Researcher: The target is a carboxymuconolactone decarboxylase family protein from Pirellulales: MTAHLISKPRTSEAYCAMVVLELYLANCSIESSLRELIRLRVSQINGCANCIDMHWKDARAAGESEQRLYGLSAWQECPFYSERERMALNLAEHLTHLTDDGARESIHNQAREQFENQELDDLIWVIAAINAWNRYSIGSRKVPGDYHPGATTI

The starting minibinder is: TILEEIIKKIEEMIKEMPDDEDNKFAKKVLKIVLKLAKKRLKKHKHHHHHHHDGGDEVSLQKFIQIAKFFLRIFFGIFQ

Folding the sequences together gives this model.
């Protein structure tokens, strides 16, 4: 039997490649709680309602506190996050906005205080991947609300 | 274990797939997924020997869920 990729909207080779990246990230050097914080924050910045819905639900199911999630959109003003988490969130802000304010090198250097080479590489891929999913989700007009933790919808 | 079952199934799929242009992408992807699954299994066994980490179990369950979704959606296997 030939095991071909099934040719449907969510079975395209491009979609398949994105799911394989998520398999890598599920086993990468960035801890799962931080990956979910990043995914939620980036989704807030990009206004991706479907991804916001998925990631707050997944974070809660994994034991994340309501206070940390409610404060996330204003994380800079909150004492709820470790220095490692703050450096990752700061990098995520800049890589999502892609501002040219001259702070980019300083932000990258600050991230290296908390993240070694492989960790920083993995962190950048987490940020890049969620930005791509946000755009795919918005562009394909995904509607939030029906997601339940344990179901895999990337 | 569930992860070991997934690994065994992927190995069988790769073995049975023809080496032709129509299967080239699918076979390459399965080999990558197999490598990731084996790495995940090794990580799980390592944590089991040293100490229990609740974060590791969450990551393991997420990996398994994504892997089962992957096989179901793209290859029509695993319910």
């Amino acid at each position: 039997m030939t095991a071909h990729l099934i040719s449907k909207p969510r079975t395209s080779e491009a979609y398949c490649a994105m799911v394989v990246l998520e398999l890598y990230l599920a086993n990468c050097s960035i801890e799962s709680s931080l990956r979910e914080l990043i995914r939620l924050r980036v989704s807030q910045i990009n206004g991706c309602a479907n991804c916001i819905d998925m990631h707050w639900k997944d974070a809660r199911a994994a034991g994340e506190s309501e206070q940390r999630l409610y404060g996330l959109s204003a994380w800079q003003e909150c004492p709820f996050y470790s220095e490692r988490e703050r450096m990752a969130l700061n990098l995520a802000e800049h890589l999502t906005h892609l501002t040219d304010d001259g702070a980019r090198e300083s932000i990258h250097n600050q991230a290296r205080e908390q993240f070694e080479n492989q960790e920083l590489d993995d962190l950048i891929w987490v940020i890049a991947a969620i930005n791509a999913w946000n755009r795919y989700s918005i562009g394909s007009r995904k509607v939030p609300g029906d997601y339940h933790p344990g179901a895999t919808t990337i | 274990t569930i992860l070991e079952e997934i690994i065994k199934k992927i190995e069988e799929m790769i073995k049975e797939m023809p080496d032709d242009e129509d299967n080239k992408f699918a076979k390459k992807v399965l080999k990558i997924v197999l490598k990731l699954a084996k790495k995940r299994l090794k990580k799980h066994k390592h944590h089991h020997h040293h100490h229990h980490d609740g974060g590791d179990e969450v990551s393991l369950q997420k990996f398994i869920q994504i892997a089962k979704f992957f096989l179901r959606i793209f290859f029509g296997i695993f319910q």

Where do they meet?

Modeller: The binder's second and third helices lie against a largely hydrophobic helical stretch of the target, including Y15, C16, V19 and L23, and reach the target's N-terminal segment and C-terminal loop. Every structure and outcome here is computed, and none is measured.

Researcher: Would K39->R/I66->L make a stronger or a weaker candidate than the starting baseline?

Modeller: Weaker, by prediction. Binder position 39 only grazes the target with either side chain. Leucine at 66 keeps the isoleucine's contacts with target E22, L23 and I154 and adds T153. These contacts don't explain the decline.

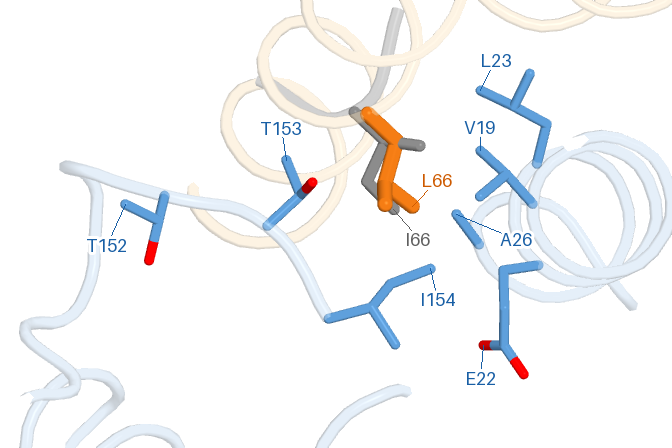
I66->L beside target E22, L23, T153 and I154, with the old side chain gray, the new one orange and target residues blue. Dashes in these pictures mark polar contacts in a single prediction; the text follows the consensus of the predictions, so the two can differ.

Researcher: Rate A26->I/F75->L as a modification.

Modeller: Very harmful, the prediction says. Binder F75 rests on target A3 and L5, and binder A26 brushes them, but neither replacement holds a steady contact. Leucine may lack the ring's reach, though either substitution could be responsible.

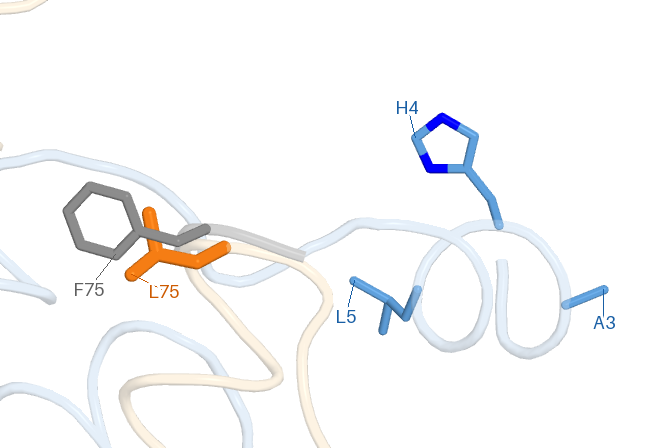
F75->L with target A3, H4 and L5.

Researcher: Is K39->A/Q65->M/I66->L/F74->A a favourable change?

Modeller: No, it is predicted to be strongly unfavourable. Binder F74 lies against target L5, T11, Y15, C16 and V19, whereas alanine only skims C16. M65 stays on target G150, but L66 loses E22 and A39 makes no lasting contact. The binder shifts, and its K62 loses a salt bridge to target D58. The blame can't be assigned to one substitution.

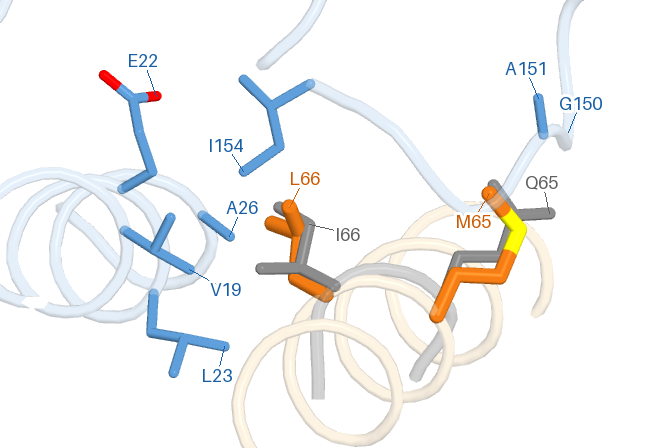
I66->L and Q65->M with target E22, L23, G150 and I154.

Researcher: Does R40->M/D53->S leave binding better or worse than the baseline?

Modeller: Better, as modelled, so this becomes the baseline. Methionine sits against target N27 as the arginine does, without the charge, and binder loop position 53 has no steady contact either way. Binder V58 now meets target A62, and binder S59 hydrogen-bonds to target R35. The benefit may come indirectly, from how that end of the third helix settles.

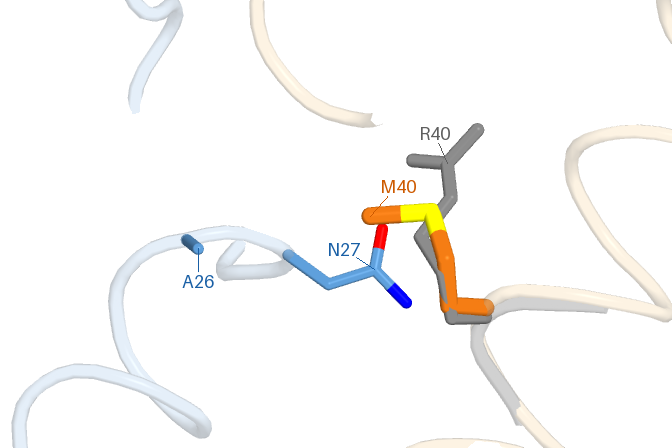
R40->M beside target A26 and N27.

Researcher: Would I66->L/F69->D be stronger or weaker?

Modeller: Much weaker, the prediction suggests. Binder F69 fits among target Y15, V19, T153 and I154, while aspartate touches only T152. L66 lets go of target I154, and binder R72 loses its hydrogen bond to the target's T152 backbone. A short, charged side chain probably makes a poor replacement for a ring in such hydrophobic surroundings.

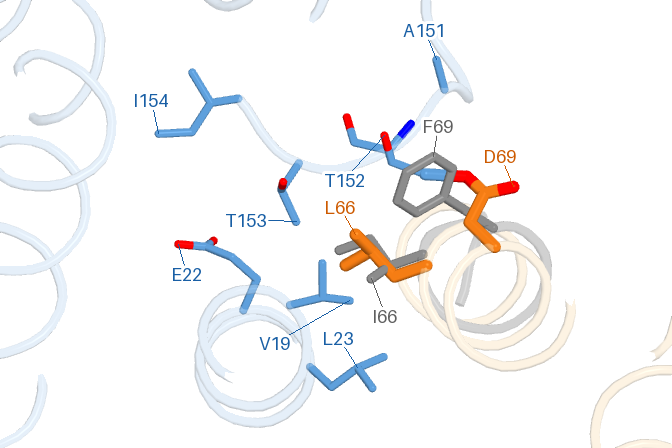
I66->L and F69->D with target V19, E22, L23, T152 and I154.

Researcher: How does V29->L/G54->K/I66->L/F74->A rate?

Modeller: Beneficial in the prediction, and all four substitutions enter the baseline. The longer L29 keeps target C16 and reaches V20. K54 brushes target A62 and G63, and L66 holds E22 and L23 without I154. A74 gives up most of the ring's packing, but binder I73 now meets target Y15 and C16, and binder F70 adds V20. That repacking may compensate. I66->L and F74->A also appear in weaker candidates, so their company seems to matter.

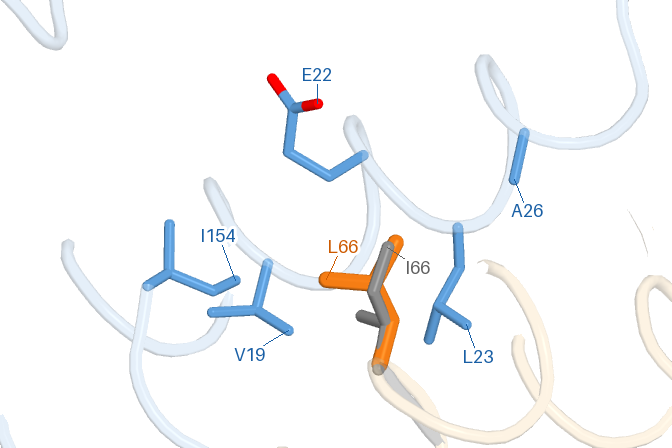
I66->L among target V19, E22, L23, A26 and I154.

Researcher: Is K54->R/Q65->R favourable?

Modeller: Neither favourable nor harmful, by prediction, so the baseline stands. R54 gains a hydrogen bond to the backbone of target A62. R65 stays against target G150 but drops the glutamine's hydrogen bonds to Y147 and the A151 backbone. Gain and loss may cancel.

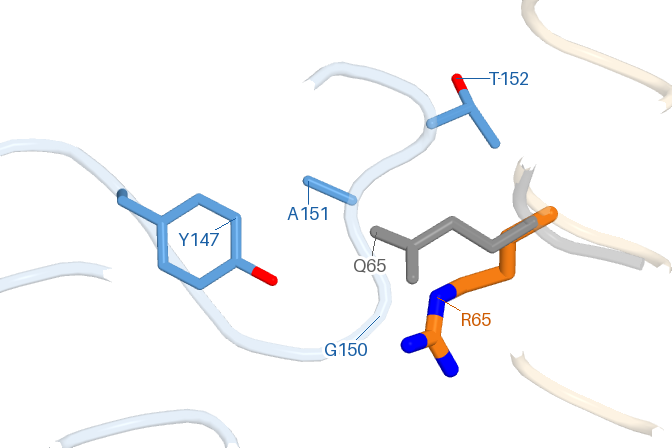
Q65->R with target Y147, G150, A151 and T152.

Researcher: Tell me whether I73->T/G76->Y binds better or worse.

Modeller: Worse, as computed. Threonine keeps target C16 but loses Y15, and binder L29 comes away from C16. Binder position 76 has no steady partner before or after. A smaller, more polar side chain at 73 probably covers the target's tyrosine less well, though losing the flexible glycine could also matter.

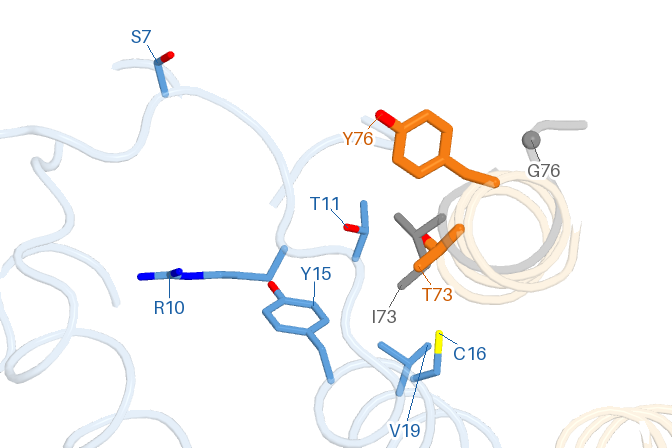
I73->T and G76->Y with target R10, T11, Y15 and C16.

Researcher: Would K39->L/I73->L give a stronger or a weaker candidate?

Modeller: A weaker one, the modelling suggests. L39 grazes target N27 just as the lysine does, and L73 meets target Y15 and C16 just as the isoleucine does. The partners are unchanged, so they offer no explanation.

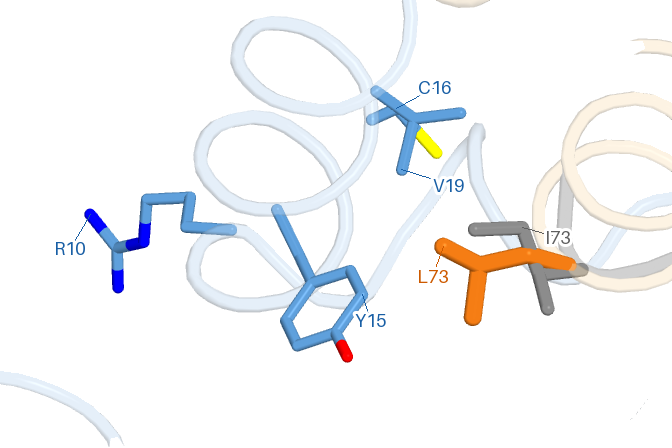
I73->L near target Y15, C16 and V19.

Researcher: Rate V33->W/Q65->M/R72->Y/G76->E.

Modeller: Predicted to be very harmful, and the binder can't be placed reliably, so the new contacts are unknown. In the baseline, binder V33 nestles against target V20 and L23, where tryptophan may be too bulky. Methionine also can't make Q65's side-chain hydrogen bonds. Binder R72 and G76 have little or no contact to lose, but no substitution is tested alone.

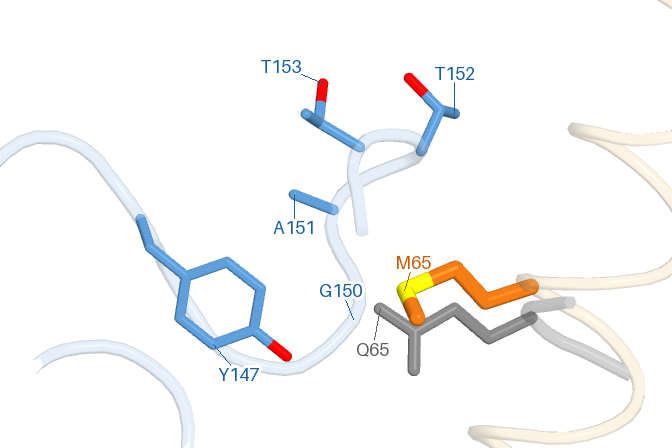
Q65->M with target Y147, G150, A151 and T152.

Researcher: Is L29->D/L66->I a favourable change?

Modeller: No, the predicted loss is large. Aspartate at 29 abandons target C16 and V20, while binder V33 loses target V20 and binder F25 loses target E13. Isoleucine at 66 keeps target E22 and L23 and regains I154. The likelier cause is therefore the charge at 29, which is costly to bury against a nonpolar surface.

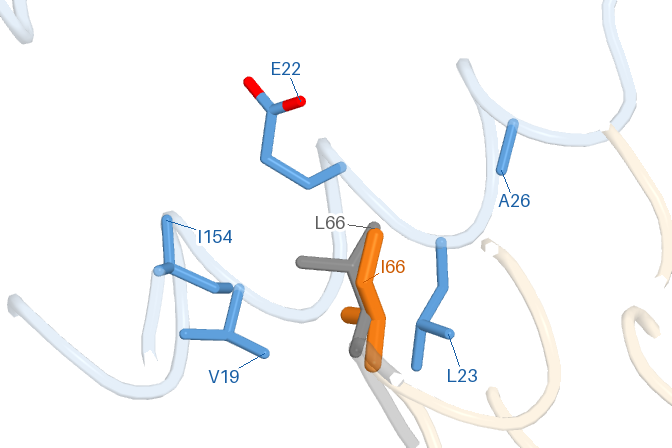
L66->I beside target E22, L23 and I154.

Researcher: Does L36->K/I73->L leave binding better or worse?

Modeller: Far worse, by prediction, with no trustworthy placement of the binder. Baseline L36 covers target L23 and Y24, a hydrophobic patch that probably suits lysine badly. I73->L gives a milder decline when paired with K39->L, which points towards position 36 without proving it.

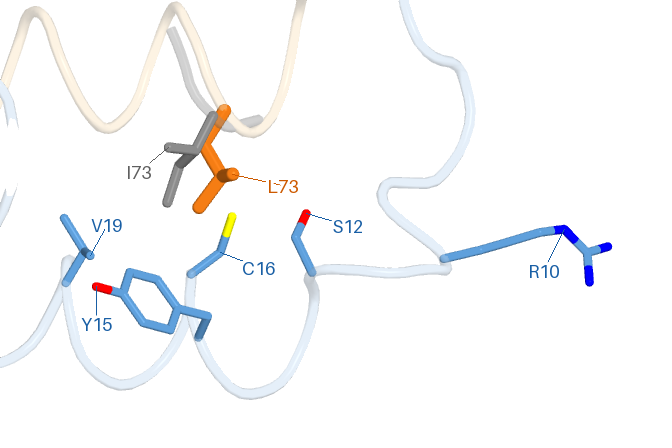
I73->L with target S12, Y15, C16 and V19.

Researcher: Would L66->Q/F70->L be stronger or weaker?

Modeller: It is expected to be much weaker. Glutamine leaves target E22 and L23 for T153, and L70 keeps target C16 and V19 but loses V20. The binder moves, and its L29 loses target C16. A polar side chain next to a smaller one probably weakens the hydrophobic centre of the interface.

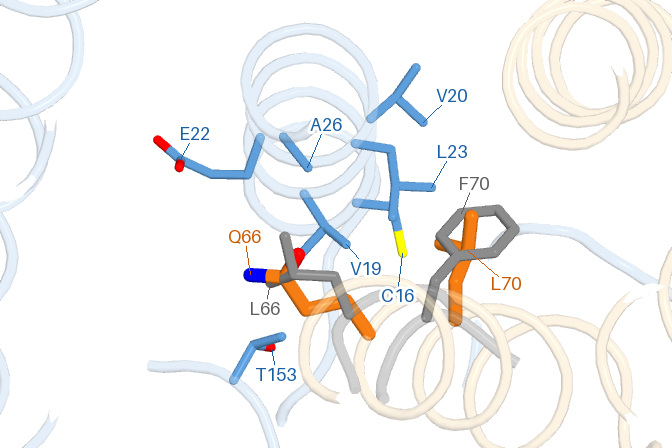
L66->Q and F70->L with target C16, V19, V20, L23 and T153.

Researcher: How does I32->Y/G76->R rate?

Modeller: Very harmful, as modelled. Tyrosine still touches target V20, and position 76 still has no steady contact. However, binder F25, L29 and I73 lose target E13, C16 and Y15 respectively. The larger ring may wedge the surfaces apart, although R76 can't be ruled out.

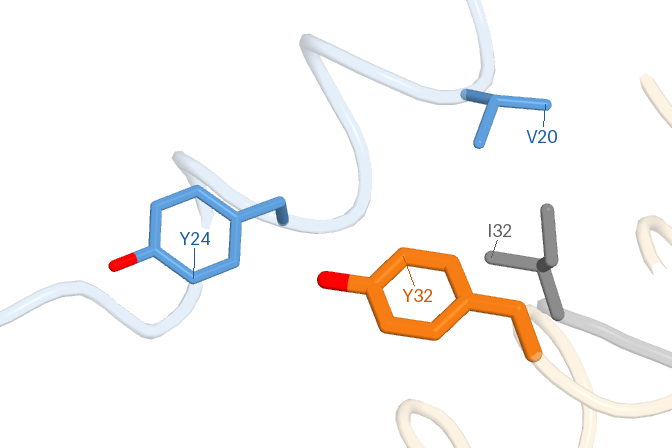
I32->Y beside target V20 and Y24.

Researcher: Is F69->Y/F78->M favourable?

Modeller: It is predicted to be neutral, so neither substitution is kept. Tyrosine retains target Y15, V19, T152 and I154, loses T153 and adds a hydrogen bond to Y15. Binder loop position 78 has no lasting contact either way. Unlike aspartate, tyrosine preserves the ring at 69, which is probably why it is tolerated.

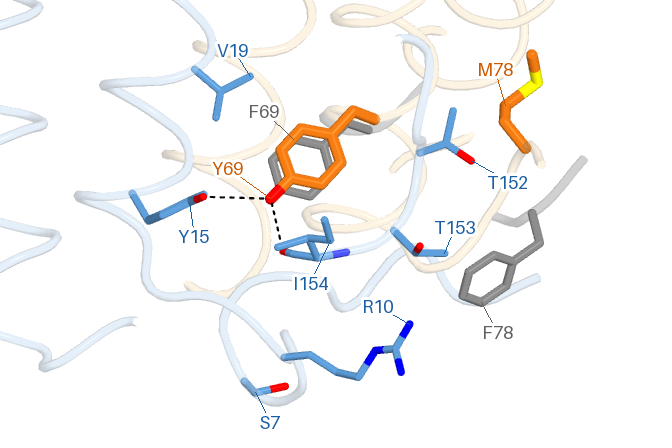
F69->Y and F78->M with target Y15, V19, T152, T153 and I154.

Researcher: Tell me whether F70->L/F78->S binds better or worse.

Modeller: Worse, the prediction indicates. Leucine again holds target C16 and V19 without V20, and binder L29 loses V20 too. Position 78 has no steady partner before or after, so the smaller side chain at 70 is the likelier cause. The decline is milder than with L66->Q, suggesting that the glutamine adds its own cost.

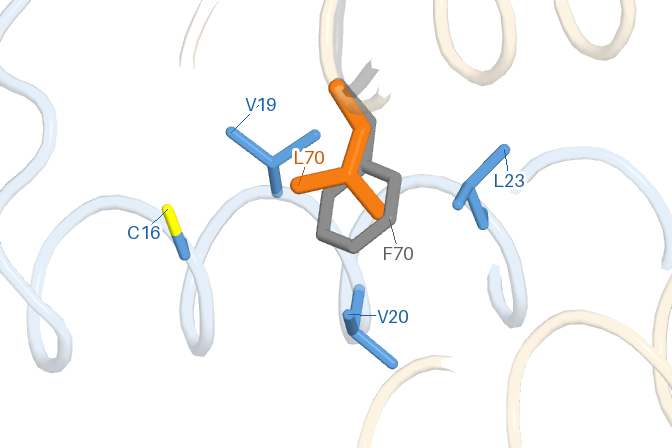
F70->L among target C16, V19, V20 and L23.

Researcher: Would A26->L/K68->R be a stronger or a weaker candidate?

Modeller: Stronger, by prediction, and it becomes the baseline. Binder A26 has no steady contact, whereas leucine reaches target C16. Arginine at 68 lies against target T152, which the lysine only brushes. Both plausibly extend the packing, though their shares can't be separated. Isoleucine at 26 finds no partner in the earlier background, so shape or context may matter as well as size.

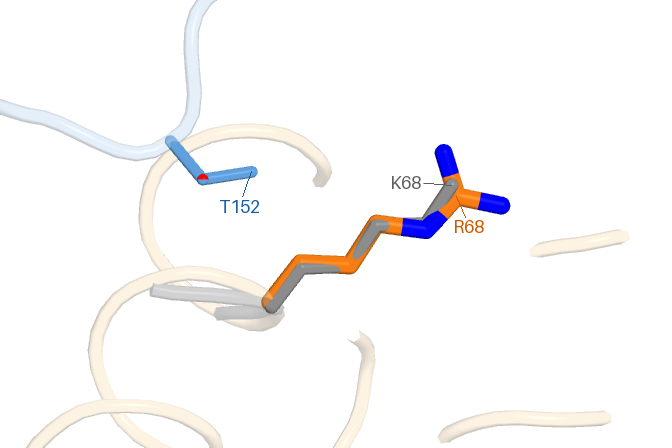
K68->R beside target T152.

Researcher: Which design is best overall?

Modeller: That last candidate, carrying A26->L/V29->L/R40->M/D53->S/G54->K/I66->L/K68->R/F74->A. It is predicted to bind far better than the start, with a confidently modelled interface. Its sequence is: TILEEIIKKIEEMIKEMPDDEDNKFLKKLLKIVLKLAKKMLKKHKHHHHHHHSKGDEVSLQKFIQLARFFLRIAFGIFQ

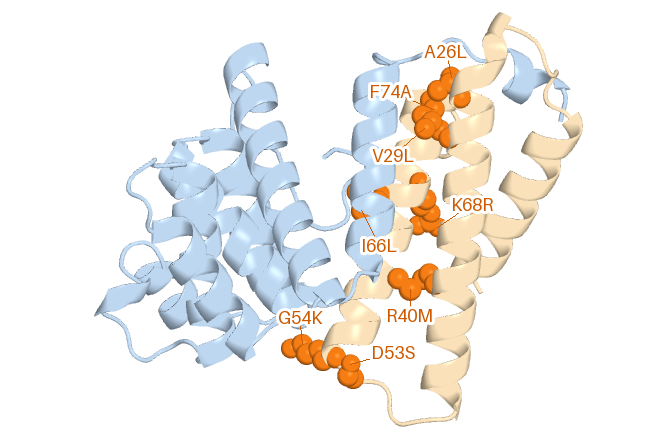
The final complex, with the target pale blue, the binder pale orange and side chains that differ from the start as orange spheres.

Researcher: What does this target want from a binder?

Modeller: The predictions favour continuous hydrophobic cover over target Y15, C16, V19, V20, L23 and Y24. The binder's second helix supplies aliphatic side chains: leucine at 26, 29 and 36, isoleucine at 32 and valine at 33. Its third helix supplies F63, leucine or isoleucine at 66, an aromatic ring at 69, phenylalanine at 70 and isoleucine at 73. The ring at 74 seems dispensable in some combinations.

Polar contacts line the rim. Binder K43 meets target N27, S59 meets target R35, and K62 pairs with target D58, while binder Q65, R68 and R72 engage the target's C-terminal loop.

The predictions discourage charge at binder positions 29, 36 and 69, polar replacements at 66 and 73, bulky rings at 32 and 33, and a smaller side chain at 70. Because every candidate combines substitutions, each of these preferences remains an inference.